Antibody variants against a DUF5615 domain-containing protein

The antibody covers a patch of helices and loops on a DUF5615 domain-containing protein from the Terrabacteria group, where stretches near both ends of the chain bring together aromatic, aliphatic and polar side chains.

Target: MTRDNHEFTALYIKLYFDEDVSRKIMVNLRNRGYNVLHACEAEMLEKEDHEQLEFAIGQGRTVVTHNRDDFKELHKQYLDSERGHYGIIIAKRRRDNEIVIAKLLDLLNKVTASEIKSQLRYL

Starting antibody Fv: VH: QVQLVQSGAEVKKPGASVKVSCKASGYTNAIYLINWMRQAPGQGLEWMGWIMNRDGITTYADKFQGRVTFTLDTSISTAYMELSRLRSDDTAVYYCARARSHQLLLFEYWGQGTLVTVSS VL: DVVMTQSPLSLPVTLGQPASISCRSSQSLLHSNGNTYLHWYLQKPGQSPQLLIYLVSKRASGVPDRFSGSGSGTDFTLKISRVEAEDVGVYYCMQGLQVPATFGQGTKLEIK

In silico complex, binder last:
């Protein structure tokens, strides 16, 4: 019958980190088994914020960014135009990566891909 | 600490059904999958499928499709596996196991097992 | 379905000596996310299985460092550097890449 090695992404959030988010955070989460992609791996460095969001949408991924104002505005624009996305997480810039990792882990363990679809969340 | 406690042993006749419970204890605000496996006497492990604790989405192994049903009672943190039209070769120890978060098939915590004996 | 093949199926070992168990999959367990979905479980006599090694080489919580896993693609090995009495039981490899999850036949480790 069904062979499904990662079609369960509708259950679990898949992350996409824009270039401002530390690659060390991405590596930490990936080493723990989370499905994460960073802009540097997708050759999306120096792309505009709307391009980052569109790329994440094409991948079915939730964006993680430090760029609060730009992504808040994009979120509003997408809602106003009845366009969906797979979630946007705005993480506060922090000196200690472990704080961001802990907050991401908590969210990932409590929120499904379905629940974060077209939502804006703050960490 | 996560613990999975299963219901007691059952003796059934061919053609009957059995319903095994699996109660999760410990703080479980997280999203997780309860998987079901079985182990016939002297045999290895066989995966039967899983159910997701939040919304009850299920996946059944092809072999059991149409005979097995997984359900939840979220108010008491309990998952159930019901196997119908039992045959003697369904005699086995049935296990529930909780998958690690964000891992579909990585069984981190196991119940103690429930022996189901099917005999005339 | 992915077929998992273990050898040996019976492994008598002298206390304090090393032990090695082989596991082979019928297809690669490497996922495009870079992880290889091969896990090891130990079922001690009269007990349910317990997670021992995950993602080829990572030890589960509480597992002594005398246990190590290695391998890639389709060939994997579990090693015990110095077997202790508490290591007795049946060892299973399992692939967690595709549904249905599939287990090896088991390797019964005994002290001789």
């Amino acid at each position: 019958m069904t062979r499904d090695n990662h079609e369960f992404t509708a259950l679990y959030i898949k992350l996409y980190f824009d270039e401002d988010v530390s690659r060390k955070i991405m590596v930490n989460l990936r080493n723990r088994g989370y499905n994460v992609l960073h802009a540097c791996e997708a050759e999306m460095l120096e792309k505009e914020d709307h391009e980052q969001l569109e790329f994440a949408i094409g991948q079915g991924r939730t964006v993680v960014t430090h760029n609060r104002d730009d992504f808040k505005e994009l979120h509003k624009q997408y809602l106003d135009s009845e366009r969906g996305h797979y979630g946007i997480i705005i993480a506060k810039r922090r000196r200690d990566n472990e704080i961001v990792i802990a907050k991401l882990l908590d969210l990932l363990n409590k929120v499904t891909a379905s629940e974060i679809k077209s939502q804006l969340r703050y960490l | 600490q996560v613990q999975l406690v299963q219901s007691g042993a059952e003796v059934k006749k061919p053609g009957a059904s059995v319903k095994v419970s699996c109660k999760a204890s410990g703080y479980t605000n997280a999203i997780y999958l309860i998987n079901w496996m079985r182990q016939a006497p002297g045999q290895g492990l066989e995966w039967m499928g899983w159910i997701m604790n939040r919304d009850g989405i299920t996946t059944y192994a092809d072999k059991f499709q149409g005979r097995v049903t997984f359900t939840l009672d979220t108010s008491i943190s309990t998952a159930y596996m019901e196997l119908s039209r039992l045959r003697s070769d369904d005699t086995a120890v049935y296990y529930c196991a909780r998958a690690r978060s964000h891992q579909l098939l990585l069984f981190e915590y196991w119940g103690q097992g429930t022996l189901v004996t099917v005999s005339s | 379905d992915v077929v998992m093949t273990q050898s040996p199926l019976s492994l008598p070992v002298t206390l304090g000596q090393p032990a090695s168990i082989s596991c082979r999959s019928s297809q690669s367990l490497l996922h495009s996310n870079g992880n290889t979905y091969l896990h090891w479980y130990l079922q001690k006599p009269g007990q349910s299985p317990q997670l021992l090694i995950y993602l080829v080489s990572k030890r589960a919580s509480g597992v002594p460092d005398r246990f190590s896993g290695s391998g890639s693609g389709t060939d994997f090995t579990l090693k015990i550097s110095r077997v202790e009495a508490e290591d007795v039981g049946v060892y299973y490899c399992m692939q967690g890449l595709q549904v249905p999850a599939t287990f090896g036949q088991g390797t019964k480790l005994e002290i001789k």

Antibody residues are marked HC (heavy chain) or LC (light chain) and numbered sequentially along each chain; unmarked residues belong to the target. All structures and effects on binding come from computer predictions, with nothing measured in the lab.

At the start, HC W50 lies against target F8 and L11, and HC H102 sits among Y12, Y34 and L108. HC I31 makes a backbone hydrogen bond with N109, and HC R54 forms a salt bridge with E115. Each variant is built on the current lead, the best design so far, and compared with it.

Q: What happens with HC M52->W and LC L97->V?

A: The pair is predicted to weaken binding greatly. HC M52 only grazes L11 and T112, as LC L97 does N5. The variant has no reliable pose, so its contacts are unknown. Tryptophan may be too bulky here, but neither change is tested alone. The starting design stays the lead.

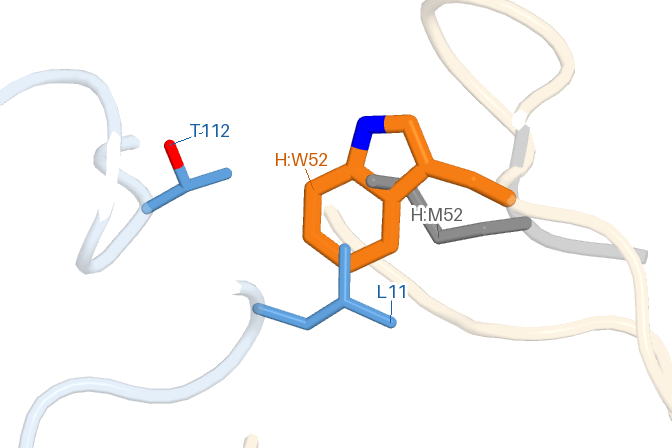
HC M52->W near target L11 and T112, with the old side chain gray, the new one orange and target residues blue. In every panel, a dashed line is a polar contact in that particular model; the text follows the consensus of the predictions, so the two can differ.

Q: What do HC A30->F and HC S101->L do?

A: They are predicted to strengthen binding greatly, and both carry forward. Alanine only brushes N109, whereas phenylalanine rests against N109 and K110, plausibly covering the hydrocarbon part of the lysine. At HC 101, serine's light contacts with Y34 and N109 become a light contact with N109 alone. The ring is the more visible gain, but the antibody also shifts, so either change could contribute.

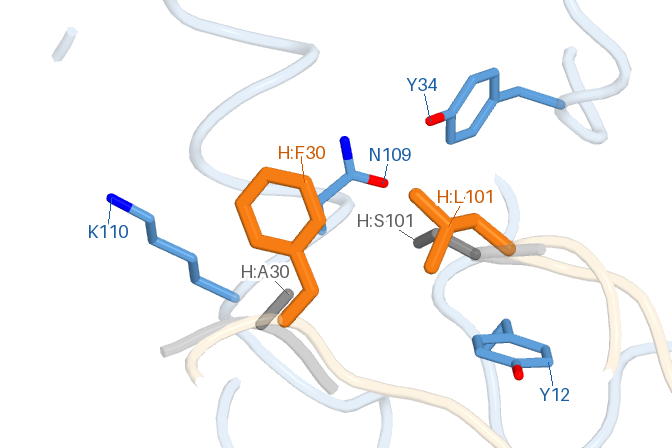
HC A30->F and HC S101->L with target Y12, Y34, N109 and K110.

Q: How about HC R100->K with LC K58->N?

A: Binding is predicted to weaken, so neither is kept. Neither original residue has a steady target contact, and afterward only the new lysine grazes N109. The pose moves: HC L101 gains L11 and Y12 and HC H102 gains I13, but HC Q103 loses its hydrogen bond to the G33 backbone. The arginine may help shape its loop.

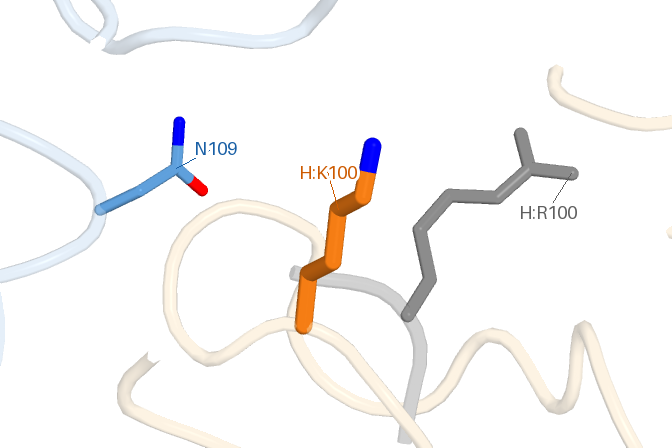
HC R100->K beside target N109.

Q: What follows from HC N29->Y and HC L33->K?

A: A large weakening of binding is predicted, and the current lead stands. HC N29 lightly touches N109 and K110, while HC L33 sits against L11. The variant cannot be placed with confidence. Putting a charge against the hydrophobic L11 is a plausible cost, though the tyrosine may also matter.

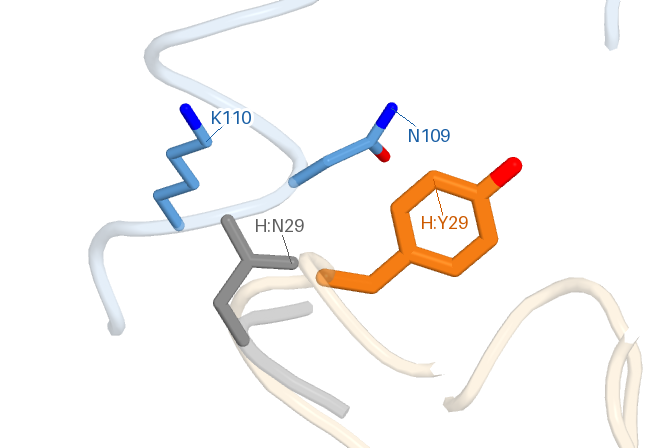
HC N29->Y, overlaid on the earlier design's pose, with target N109 and K110.

Q: How do HC N29->S, HC H102->G and LC V56->D fare?

A: Together they are predicted to weaken binding sharply and are dropped. Histidine contacts Y12, Y34 and L108 and hydrogen-bonds to the L108 backbone; glycine merely skims Y12, Y34 and N109. Serine keeps the faint contacts of HC N29, and LC 56 has no steady contact in either form. The lost ring is the visible cost, but the new aspartate could act indirectly.

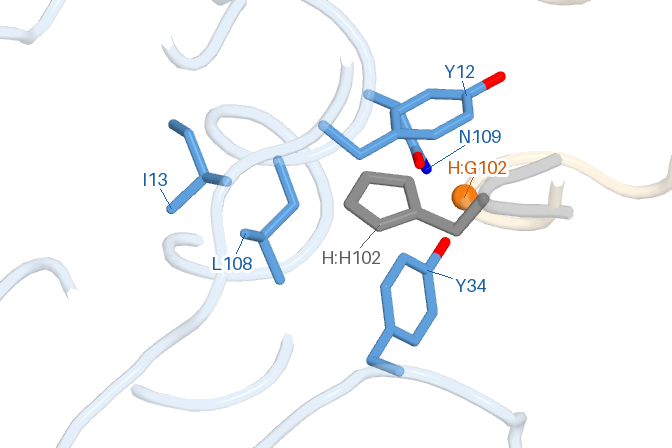
HC H102->G with target Y12, I13, Y34, L108 and N109.

Q: And HC N29->S and HC H102->G with HC L104->P?

A: This set is predicted to strengthen binding and becomes the current lead. Serine's contacts are again faint, and glycine again gives up the histidine's hold. Proline, however, reaches Y12 as well as the F8 that leucine touches. In a shifted pose, HC L101 gains Y12 and T112 and HC Q103 bonds to the R32 backbone, while HC I31 loses packing against N109, V111 and T112. Rigid proline beside flexible glycine may reshape the loop enough to offset the missing ring.

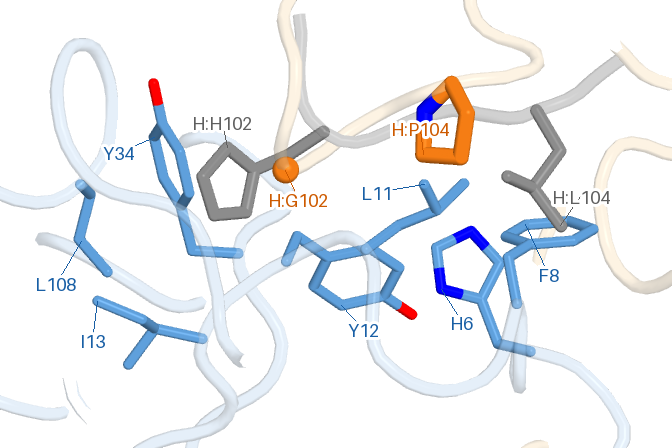
HC H102->G and HC L104->P with target F8, Y12, Y34 and L108.

Q: What is the effect of HC G102->T and LC Y54->N?

A: Predicted binding weakens greatly, so both are discarded. Threonine presses on G33 and Y34, which glycine only brushes, and the framework position LC 54 loses its slight contact with N31. As the pose moves, HC I31 regains its packing, but HC M52 and HC L101 leave T112 and HC Q103 loses its bond to R32. A branched side chain may fit this loop shape poorly.

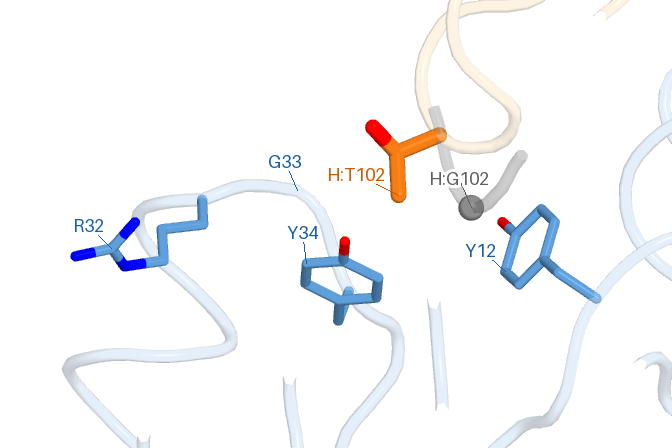
HC G102->T with target Y12, R32, G33 and Y34.

Q: What about HC I57->V, HC Q103->L and LC N35->E?

A: These are predicted to weaken binding severely, leaving the lead unchanged. HC I57 lies against L11, while HC Q103 and LC N35 hydrogen-bond to the backbones of R32 and R30, respectively. No dependable pose emerges for the variant. Leucine's side chain cannot hydrogen-bond and valine has less reach, but the cause remains uncertain.

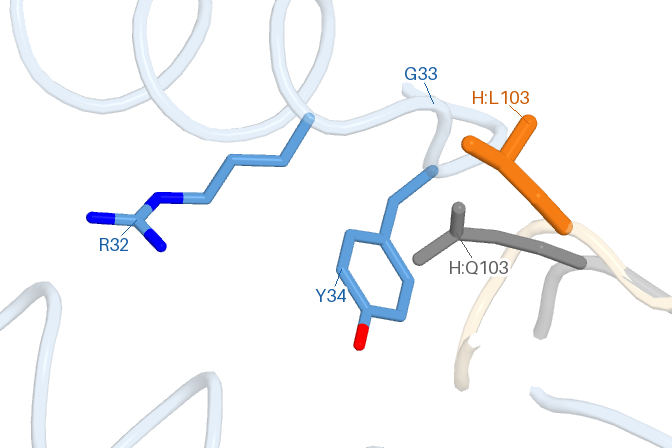
HC Q103->L, overlaid on the earlier design's pose, with target R32, G33 and Y34.

Q: What comes of HC F30->L, LC G34->Y and LC L97->H?

A: The variant is predicted to weaken binding and is set aside. Leucine keeps K110 but loses N109. Tyrosine reaches R30, L37 and E41 where glycine only grazes R30, and LC 97 trades packing against N5 for a backbone hydrogen bond. HC I31 also gains contacts, yet HC W50 loses L11, and HC M52 and HC L101 lose T112. These losses may outweigh the additions.

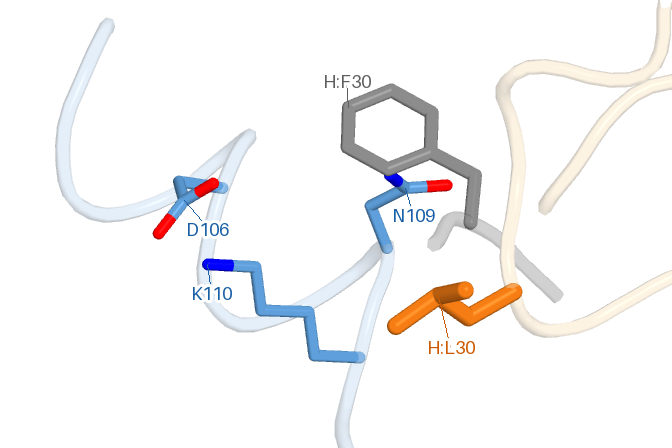
HC F30->L with target D106, N109 and K110.

Q: How does the design respond to HC G102->H and LC N35->V?

A: Binding is predicted to strengthen, making this the current lead. In place of glycine's faint contacts, histidine nestles among Y12, I13, Y34 and L108 and again bonds to the L108 backbone. Valine gives up the asparagine's bond to R30. With the shift in pose, HC Q103 switches its bond from R32 to G33, HC L101 trades T112 for L11, and HC D55 nears the like-charged E115. The histidine probably repays these costs, though it is not tested alone.

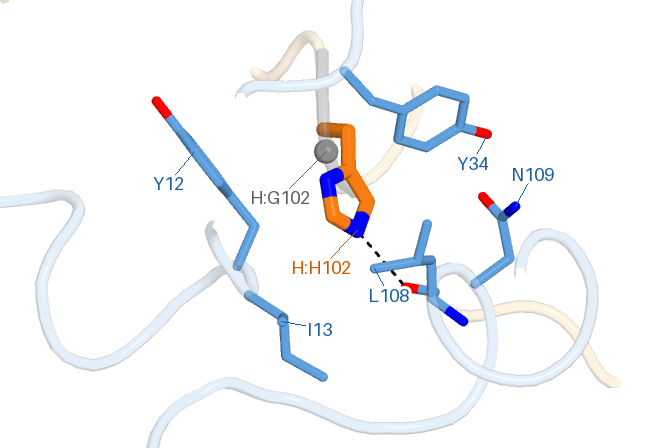
HC G102->H with target Y12, I13, Y34 and L108.

Q: What do HC P104->L, LC K58->N and LC V99->Y bring?

A: They are predicted to weaken binding greatly, and none is kept. Proline covers F8, L11 and Y12, whereas leucine meets N5 and Y12. LC 99 moves from E7 and F8 to N5 and F8, and LC 58 still just brushes N31. The antibody shifts, taking HC W50 off L11 and HC M52 off T112. Poorer coverage of the hydrophobic patch is a likely reason.

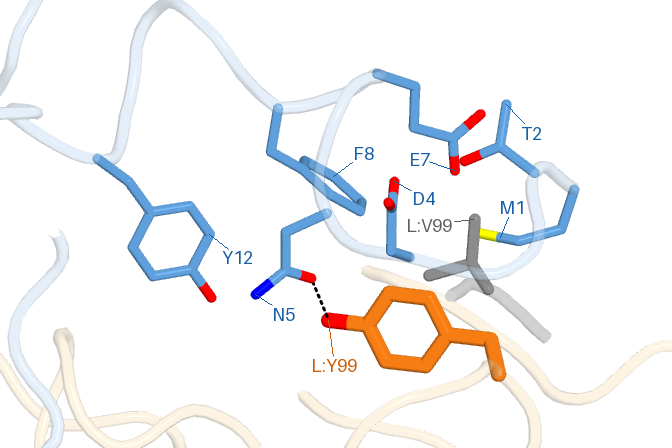
LC V99->Y with target N5, E7, F8 and Y12.

Q: What results from HC F30->N, HC L101->Y and LC K58->N?

A: The prediction is much weaker binding, so the lead holds. Asparagine only skims N109 and K110, where phenylalanine fits closely. Tyrosine keeps L11 and Y12, adding T112 and a bond to the L11 backbone, while LC 58 stays marginal. HC W50 again loses L11, and HC M52 loses T112. The tyrosine's extra contacts apparently cannot make up for the packing lost.

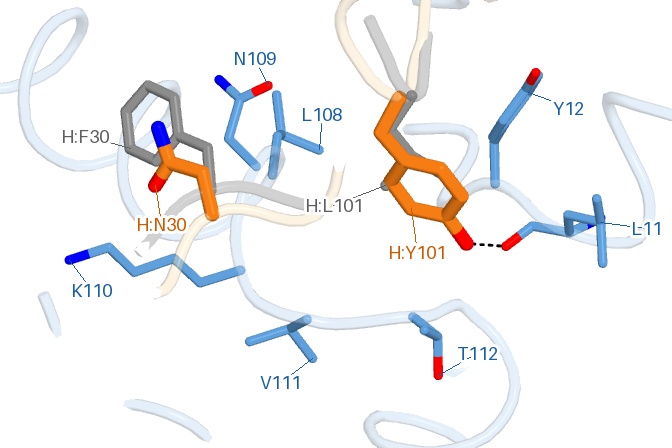
HC L101->Y and HC F30->N with target L11, Y12, N109, K110 and T112.

Q: How do HC S29->K, HC H102->W and LC L97->G compare with the lead?

A: They are predicted to weaken binding by a wide margin and are dropped. Tryptophan touches Y12, Y34 and N109 but lacks histidine's contacts with I13 and L108, including the hydrogen bond. HC Q103 also loses its bond to G33. The other two positions remain glancing contacts, although LC L30 and LC H31 gain contacts at the target's N-terminus. The larger ring may not fit the histidine's niche.

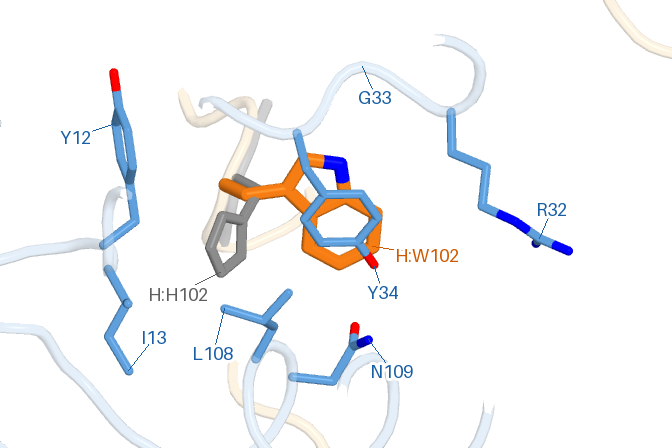
HC H102->W with target Y12, I13, Y34, L108 and N109.

Q: What happens with HC H102->Q and LC L97->D?

A: This pair is predicted to weaken binding and is not adopted. Glutamine retains Y12, Y34 and L108 but bonds to the backbone of I13 instead of L108. Aspartate hydrogen-bonds to T2, where leucine only grazes F8. A flexible amide may fill the site less well than a ring, but the contacts do not clearly explain the result.

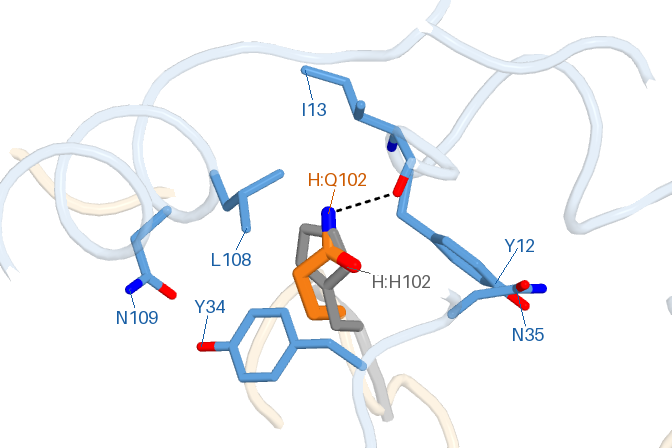
HC H102->Q with target Y12, I13, Y34 and L108.

The best design overall carries HC N29->S, HC A30->F, HC S101->L, HC L104->P and LC N35->V, with HC H102 restored. It has a confidently modelled interface and is predicted to bind far more strongly than the start.

Final antibody Fv: VH: QVQLVQSGAEVKKPGASVKVSCKASGYTSFIYLINWMRQAPGQGLEWMGWIMNRDGITTYADKFQGRVTFTLDTSISTAYMELSRLRSDDTAVYYCARARLHQPLLFEYWGQGTLVTVSS VL: DVVMTQSPLSLPVTLGQPASISCRSSQSLLHSNGVTYLHWYLQKPGQSPQLLIYLVSKRASGVPDRFSGSGSGTDFTLKISRVEAEDVGVYYCMQGLQVPATFGQGTKLEIK

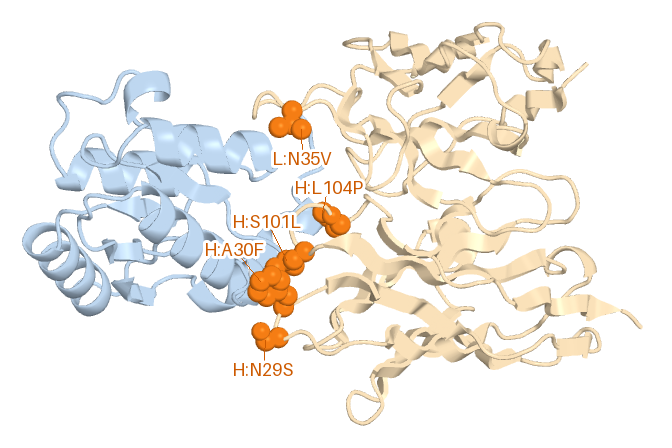
The final complex, with the target pale blue, the antibody pale orange and side chains that differ from the start as orange spheres.

The predictions favor an interface carried mainly by the heavy chain, though changes made in groups leave each preference an inference. Target F8, L11 and Y12 suit a nonpolar cover, supplied by HC L33, HC W50, HC L101, HC P104, HC L105 and LC V99. N109 and K110 suit an aromatic ring at HC 30. At HC 102, histidine combines a compact ring with a bond to the L108 backbone, while glycine appears in an improved design only alongside HC P104. HC I31, HC R54 and HC Q103 add hydrogen bonds to the target's backbone, and the positive charge of HC R54 pairs with E115.

The predictions disfavor variants that put a charge at HC 33, tryptophan at HC 52 or HC 102, or leucine at HC 103, or that remove the ring at HC 30. Extra light-chain contacts do not rescue predicted binding when the heavy chain's packing is disturbed.